A surface made largely of loops, with charged side chains set among glycines, prolines and exposed hydrophobic groups, poses a mixed chemical problem. A binder must accommodate the charges, cover the nonpolar patches and replace the hydrogen bonds that exposed backbone makes to water. The target here, a bacterial DUF4326 domain-containing protein, presented such a site to an antibody Fv.

Target sequence: MTKPKVLRRGGIGVPRDAIYVGRPTKWGNPYVIGRDGTRKAVIQKYRLWLEGNEDLLAALPDLRGKTLTCWCAPRACHADILLEKANA

Starting Fv: VH: QVQLQQSGPRLVRPSQTLSLTCAISGDSITNSLADWSWIRQSPSRGLEWLGRTLYYYRWINDYAVSVKSRITVNPDTSRNQFTLQLNSVTPEDTALYYCARAKLPNYDSGYALDYWGQGTLVTVSS VL: QSALTQPASVSGSPGQSITISCTGTSSNLGDDNYVSWYQQHPDKAPKVLLYEVSKRASGVSSRFSGSKSGNTASLTISGLQAEDQADYHCSSVDENLGFVFGGGTKLTVL

Backbone model:
């Protein structure tokens, strides 16, 4: 029934156990579209940043199977990387 | 209320290093919703962003392409301040230097430099 | 020279409306870009007026408004007053250059 996905924070139908992964949480993307590159480039910078962060990698199981929320949905964002890595 | 107070020398010789300090009150240099920038202004070039530092679980620095080989921006959490170092200066580096806080987007908000230091006129000449 | 192009000067009389333009490219003023506007009086640091194209900073009069269409942003000042005489700078975040400013516009109130 419920495959984990990324939804817009505050949107209709967001489960109450959804996890917000935007700023200022530890899951947020420190890179800014425009300043740090295109949307695609900023997401790739986030991937490398996450992969280099042992504390975040160790915390990824907390996200497994959960709906993730951010303000960027449905546009592509760093939450897509988190969803991929947490459910692999 | 956020205030940024600048200090540093006003005269620097060519080939030397320009060093300026920006002390922060009313906010923390580790505020994850802000970054801390240096900007300069000259009649010929207008306002130029030089670089920034920010803390988001780790320190991140970015520099303008035009100065990237010569610039360092260093945070100091114990003094709640950040410094600009610009190496190998020439007379073209003569400008009014500002530090500023930039508000980072955390959802639909935009990027804006909302608090500025008082400015430091630095002259580079022999 | 500047990544964002502004007219060097504009002028208006008290009570009139004026518009200052800021023109860029798709890499800095395209659909996904925001623009900010700064007011700078002589011998003072810039002060943010607008951000996110049209949102006014705290304490900024509703006489200041902003818009963006295509690769051009506009600042409009209605009901022009003597204290509006200042320099005005637009800014955005360029995909390649980072944070960029326009060349600035000197507004004279006659």
């Amino acid at each position: 029934m419920t495959k984990p996905k990324v939804l817009r924070r505050g949107g209709i139908g967001v489960p109450r156990d959804a996890i917000y992964v935007g700023r200022p949480t530890k899951w947020g993307n420190p890179y800014v579209i425009g300043r740090d590159g295109t949307r695609k480039a900023v997401i790739q910078k986030y991937r490398l940043w996450l992969e280099g962060n042992e504390d975040l990698l160790a915390a990824l199981p907390d996200l497994r199977g959960k709906t993730l929320t951010c303000w960027c949905a449905p546009r592509a964002c760093h939450a897509d990387i988190l969803l991929e890595k947490a459910n692999a | 209320q956020v205030q940024l107070q600048q200090s540093g020398p006003r005269l620097v010789r060519p080939s030397q290093t320009l060093s300026l300090t920006c002390a922060i009150s009313g906010d923390s240099i580790t505020n994850s919703l802000a970054d801390w920038s240096w900007i300069r202004q000259s009649p010929s070039r207008g306002l130029e962003w030089l670089g920034r530092t920010l803390y988001y679980y780790r320190w991140i620095n970015d520099y303008a392409v035009s100065v990237k080989s010569r610039i360092t921006v260093n945070p100091d959490t114990s003094r709640n301040q950040f410094t600009l170092q610009l190496n190998s200066v020439t007379p073209e580096d003569t400008a009014l230097y500002y530090c500023a806080r930039a508000k980072l987007p955390n959802y639909d908000s935009g990027y804006a430099l909302d608090y500025w230091g008082q400015g430091t006129l630095v002259t580079v000449s022999s | 020279q500047s990544a964002l192009t502004q007219p060097a000067s504009v002028s208006g009389s008290p009570g009139q409306s004026i518009t200052i333009s800021c023109t860029g490219t798709s890499s800095n003023l395209g659909d996904d870009n925001y623009v900010s506007w700064y007011q700078q009086h002589p011998d003072k640091a810039p002060k943010v007026l607008l951000y996110e194209v049209s949102k006014r900073a705290s304490g900024v009069s509703s006489r200041f408004s902003g818009s963006k269409s295509g690769n051009t942003a506009s600042l409009t000042i209605s009901g022009l007053q003597a204290e509006d005489q200042a320099d005005y700078h637009c800014s955005s975040v360029d995909e390649n250059l980072g944070f960029v400013f326009g060349g600035g516009t000197k507004l004279t109130v006659l």

Binding was never measured, and all structures and outcomes were computational predictions. Numbering is sequential along each chain, and antibody residues are marked heavy or light.

In the starting model, heavy CDR-H2 lay against the target loop from R23 to P30, while CDR-H3 reached target Y20, R23, V32, R35 and W71. Light CDR-L3 met target G34, R35 and T38. Each candidate was built on the best design so far, the incumbent, and compared with it.

## Candidate 1: heavy I60N

The model output for heavy I60N, in CDR-H2, was impaired binding. The isoleucine had packed against target P30, whereas the asparagine variant could not be placed reliably. A polar amide was probably a poor partner for the nonpolar proline ring. The mutation was dropped.

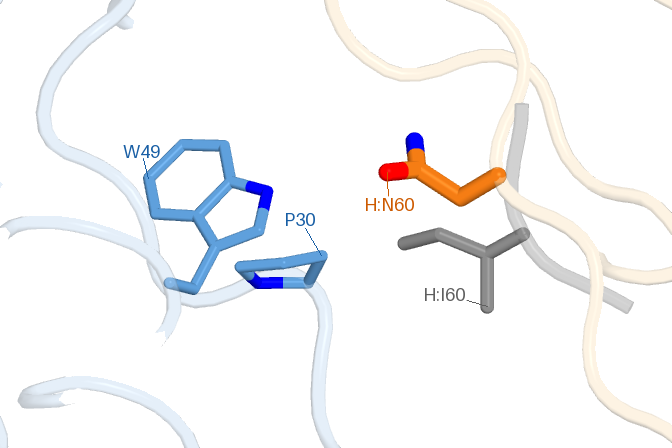
Heavy I60N, with the old side chain in gray, the new one in orange and target P30 and W49 in blue. The close-ups each come from a single predicted structure, whose polar contacts are dashed; the text counts only contacts that most of the models share.

## Candidate 2: heavy Y56W

The predicted consequence of heavy Y56W was greatly weakened binding. This CDR-H2 tyrosine had contacted target R23, P24, G28, P30 and W49 and hydrogen-bonded to the backbone of T25 and G28. Tryptophan gave no dependable complex, plausibly because it is bulkier and lacks the hydroxyl. Tyrosine was retained.

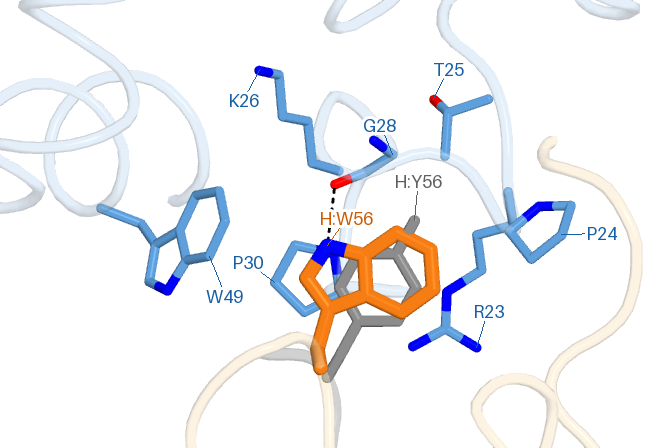
Heavy Y56W beside target R23, P24, T25, G28, P30 and W49.

## Candidate 3: light D32Y

For light D32Y, in CDR-L1, the computed effect on complex formation was a large loss. The aspartate had made no consistent target contact, and the variant's placement was uncertain, so contacts did not explain the result. The starting design remained the incumbent.

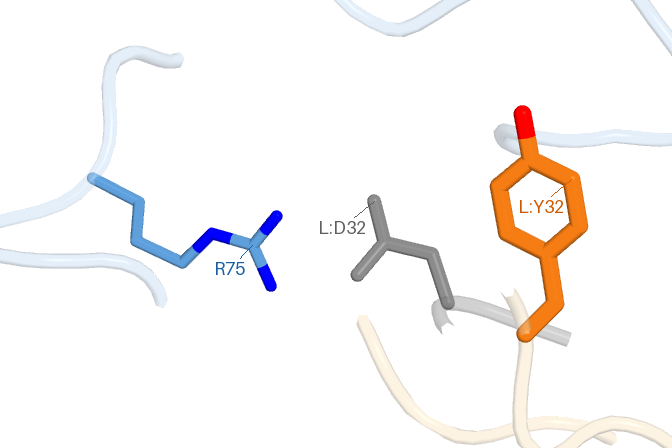
Light D32Y near target R75, with the variant overlaid on the earlier pose.

## Candidate 4: heavy D108E

The call for heavy D108E, in CDR-H3, was that predicted binding went up. The aspartate had lacked a stable partner. Glutamate formed salt bridges with target R39 and R75, lay against I33 and C72, and made a main-chain hydrogen bond with I33. Its extra methylene apparently brought the same charge within reach of the arginines. Although light V93 lost contact with target G34, this candidate became the incumbent.

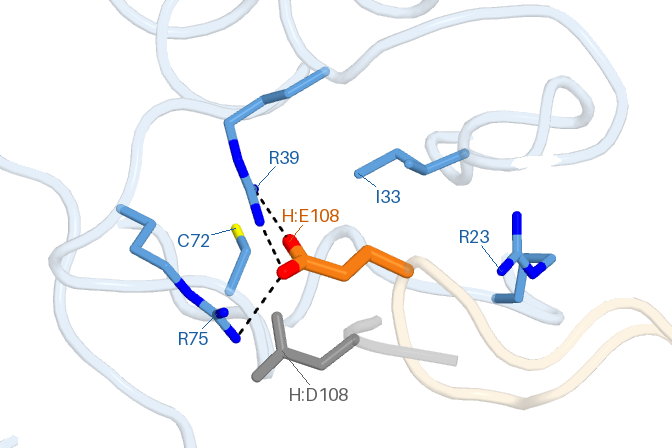
Heavy D108E among target R23, I33, R39, C72 and R75, with the old binder overlaid on the new pose.

## Candidate 5: heavy Y56R and L104Q

Assessment of heavy Y56R with heavy L104Q suggested much poorer binding in the model. The tyrosine had covered the target loop around P24, and the CDR-H3 leucine had rested on target V32. No reliable complex emerged. Either move toward polarity could have spoiled the packing, and both were discarded.

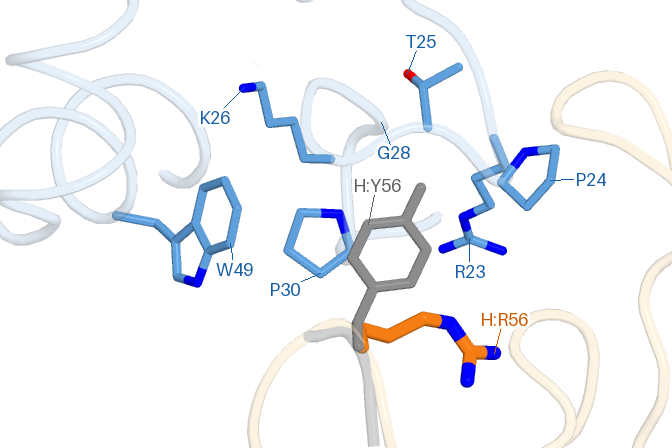
Heavy Y56R beside target R23, P24, T25, G28 and P30.

## Candidate 6: CDR-H3 and CDR-L3

The variant carrying heavy K103L, N106D and Y111E with light F99L was predicted to be a severely impaired binder. Heavy Y111 had packed against target R35, while heavy K103 had no regular partner. Heavy N106 had only grazed target R23 and W71, as light F99 had target G34 and R35. Losing aromatic surface around that last arginine may have mattered, but the pose was uncertain and no mutation was isolated. None was kept.

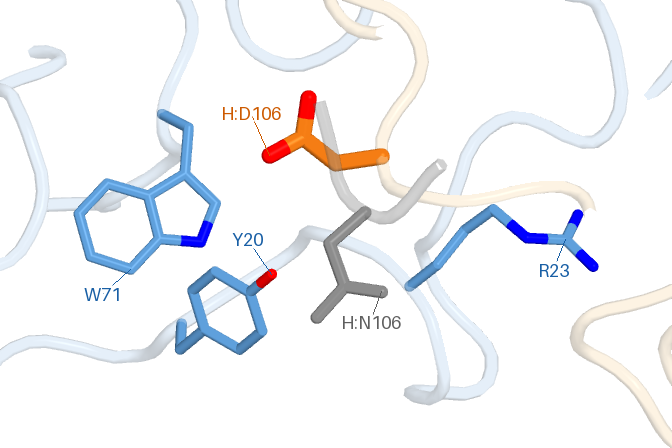
Heavy N106D near target Y20, R23 and W71.

## Candidate 7: CDR-H1, CDR-L1 and CDR-L3

For heavy D35Y with light Y34I, V93T and F99V, the model returned strongly impaired binding. Heavy D35 had formed a salt bridge with target R35. Light Y34 had covered target I33 and G34, light V93 had met target R35 and G37, and light F99 had made only marginal contact. The variant could not be positioned with confidence and was dropped. Removal of the salt bridge was one possible cause among several.

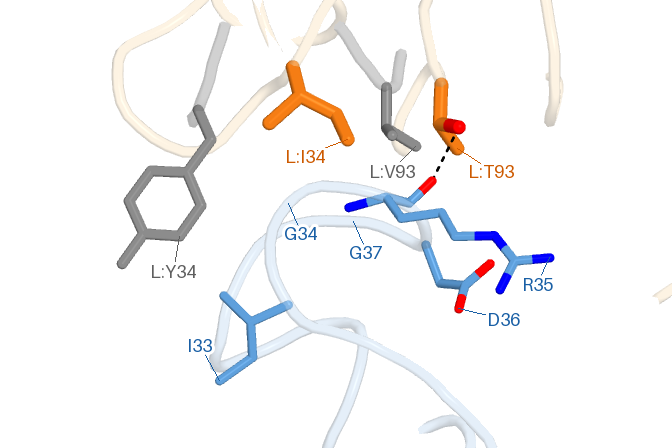
Light V93T and Y34I along target I33 to G37.

## Candidate 8: heavy P105Y and light N33Y

The modelled consequence of heavy P105Y with light N33Y was roughly preserved binding. In CDR-H3, heavy position 105 lost its backbone hydrogen bond to target R23, while the new CDR-L1 tyrosine turned a glancing contact with target T38 into packing. Elsewhere, heavy Y107 gained packing against target R23, and heavy E108 lost its salt bridge to target R75. These changes may have cancelled, and the incumbent stood.

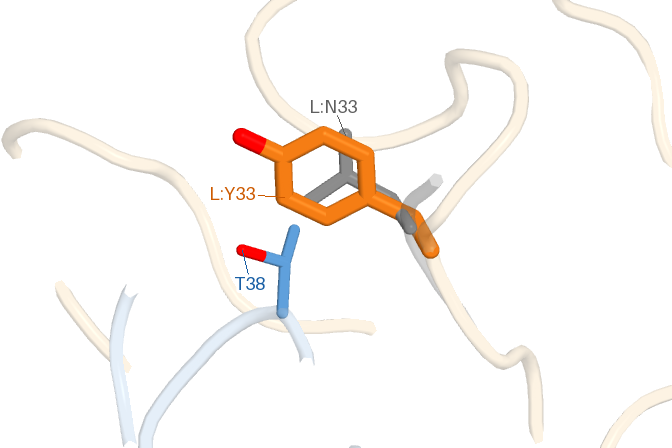
Light N33Y beside target T38.

## Candidate 9: heavy Y111P

Heavy Y111P, in CDR-H3, brought a large predicted loss in complex formation. Proline still contacted target R35, as tyrosine had, but target I33 lost both its main-chain hydrogen bond with heavy E108 and its contact with light Y34. Proline restricts the backbone and may have reshaped the loop, disturbing neighbouring interactions. It was not adopted.

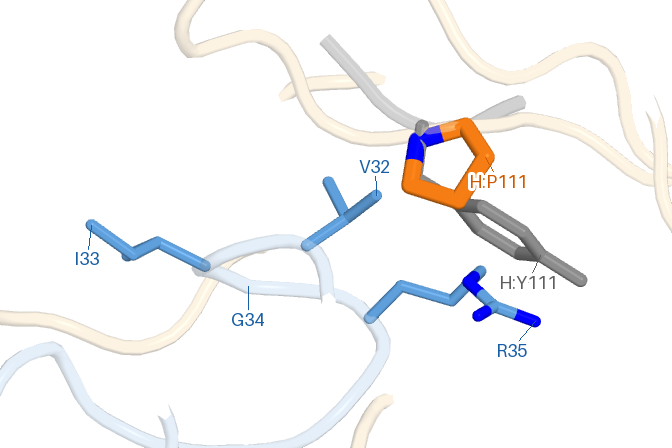
Heavy Y111P beside target V32, I33, G34 and R35.

## Candidate 10: CDR-H3 and light N33S

With heavy K103Y, N106D and Y107K plus light N33S, computed binding was down. Heavy K107 kept neither the tyrosine's backbone hydrogen bond to target R23 nor its packing on target W71. Heavy D106 remained marginal, and heavy Y103 and light S33 had no lasting contacts. Heavy L33 also parted from target R23, and heavy E108 from target I33, suggesting a wider shift of the loops. The set was rejected.

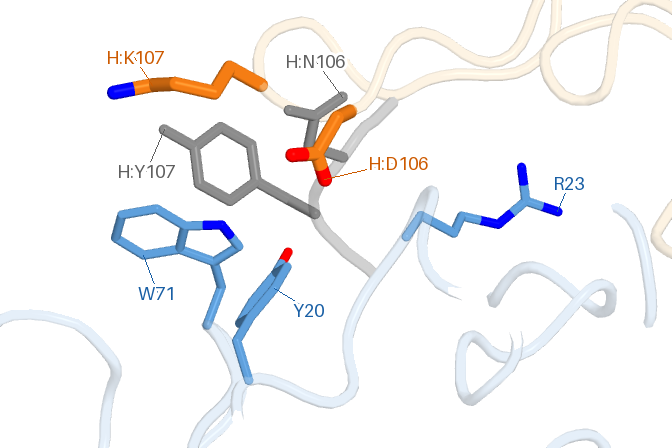
Heavy N106D and Y107K near target Y20, R23 and W71.

## Candidate 11: heavy R58T

Modelling heavy R58T, in CDR-H2, suggested poorer binding. Arginine had only brushed target G52 and N53, whereas threonine hydrogen-bonded to target W49. However, heavy L33 lost its packing against target R23. A new hydrogen bond often just replaces one to water, and may have offered too little in return. Arginine stayed.

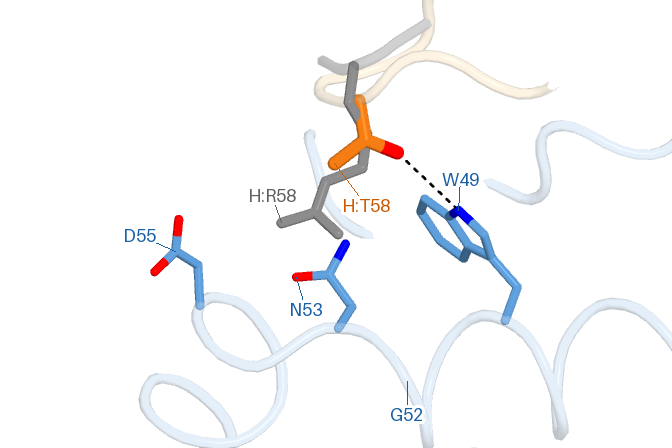
Heavy R58T near target W49, G52, N53 and D55.

## Candidate 12: heavy E108I

The computed verdict on heavy E108I was a greatly impaired binder. Isoleucine removed the carboxylate that had paired with target R39 and R75, and no trustworthy pose remained. Together with the earlier aspartate, this implied that the position needed both charge and reach, and that hydrophobic bulk near target I33 and C72 was insufficient. Glutamate was retained.

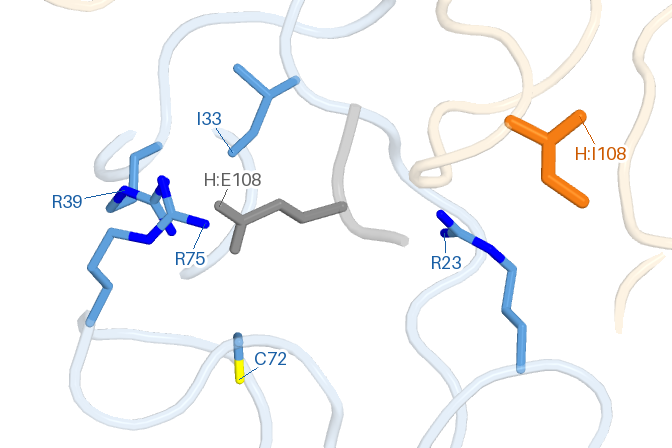
Heavy E108I among target I33, R39, C72 and R75, with the variant overlaid on the earlier pose.

## Candidate 13: light Y34F

Model output for light Y34F, in CDR-L1, showed essentially unaltered binding. Phenylalanine covered target I33 and G34 as tyrosine had, so the hydroxyl appeared dispensable. The incumbent was unchanged.

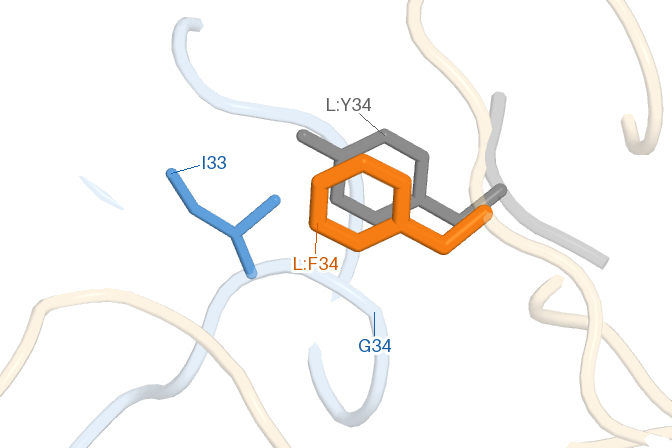
Light Y34F beside target I33 and G34.

## Candidate 14: CDR-H3 and light Y34E

The expected consequence of heavy K103Y, N106L and Y107K with light Y34E was strengthened binding. Heavy L106 packed against target R23, which asparagine had only skimmed, and heavy K107 preserved the backbone hydrogen bond to R23 and the contact with target W71. Light E34 still met target I33 and G34, light V93 regained G34, and heavy Y103 had no stable partner.

Candidate 10 had shared heavy K103Y and Y107K, so the difference lay at heavy 106 or in the light chain. Leucine may have suited the aliphatic stem of target R23, but its effect was not isolated. All four mutations entered the incumbent.

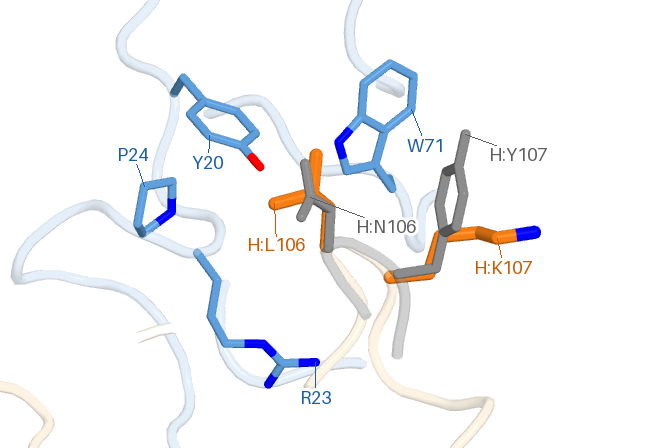
Heavy N106L and Y107K near target Y20, R23, P24 and W71.

## Candidate 15: heavy A102G and light V53D

Heavy A102G with light V53D gave a predicted gain in complex formation. Neither position, in CDR-H3 and CDR-L2 respectively, touched the target consistently before or after, although heavy Y111 gained contact with target G34. An indirect adjustment of the loop was possible, but the contacts did not establish a cause. Both mutations were carried forward.

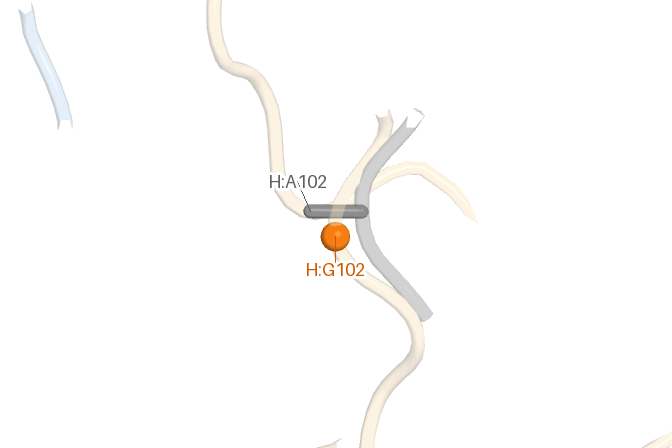
Heavy A102G, with no target residue close enough to be drawn.

## The resulting design and its interface

Candidate 15 was the best design overall, with a confidently modelled interface and far better predicted binding than the start. It carried heavy A102G, K103Y, N106L, Y107K and D108E, and light Y34E and V53D.

Final Fv: VH: QVQLQQSGPRLVRPSQTLSLTCAISGDSITNSLADWSWIRQSPSRGLEWLGRTLYYYRWINDYAVSVKSRITVNPDTSRNQFTLQLNSVTPEDTALYYCARGYLPLKESGYALDYWGQGTLVTVSS VL: QSALTQPASVSGSPGQSITISCTGTSSNLGDDNEVSWYQQHPDKAPKVLLYEDSKRASGVSSRFSGSKSGNTASLTISGLQAEDQADYHCSSVDENLGFVFGGGTKLTVL

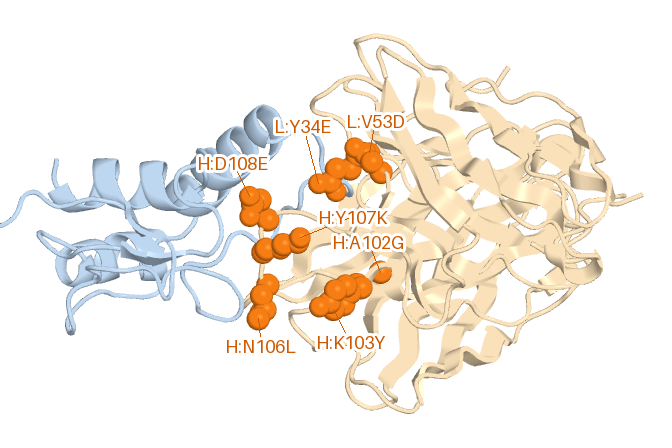
The final complex, with the target in pale blue, the binder in pale orange and side chains that differ from the start as orange spheres.

The predictions favored glutamate at heavy 108, long enough to pair with target R39 while its backbone bonded to I33; the bridge to target R75 did not persist in the final model. In CDR-H2, they favored tyrosine at heavy 56 against the target loop from R23 to P30, nonpolar isoleucine at heavy 60, and arginine over threonine at heavy 58. The preferred design also placed heavy L104 and L106 against target V32 and R23, and surrounded target R35 with the rings of heavy W49, heavy Y111 and light F99, although these contributions were mostly not isolated. Light 34 was more permissive, accepting phenylalanine or, in combination, glutamate.

The predictions argued against a shorter acid or a hydrophobic residue at heavy 108, a larger ring at heavy 56, a polar amide at heavy 60, proline at heavy 111 and tyrosine at light 32. Aspartate at heavy 106 appeared only in disfavored combinations. Overall, they favored an acid that reached its arginine, supported by close packing and intact backbone hydrogen bonds along the target's loops.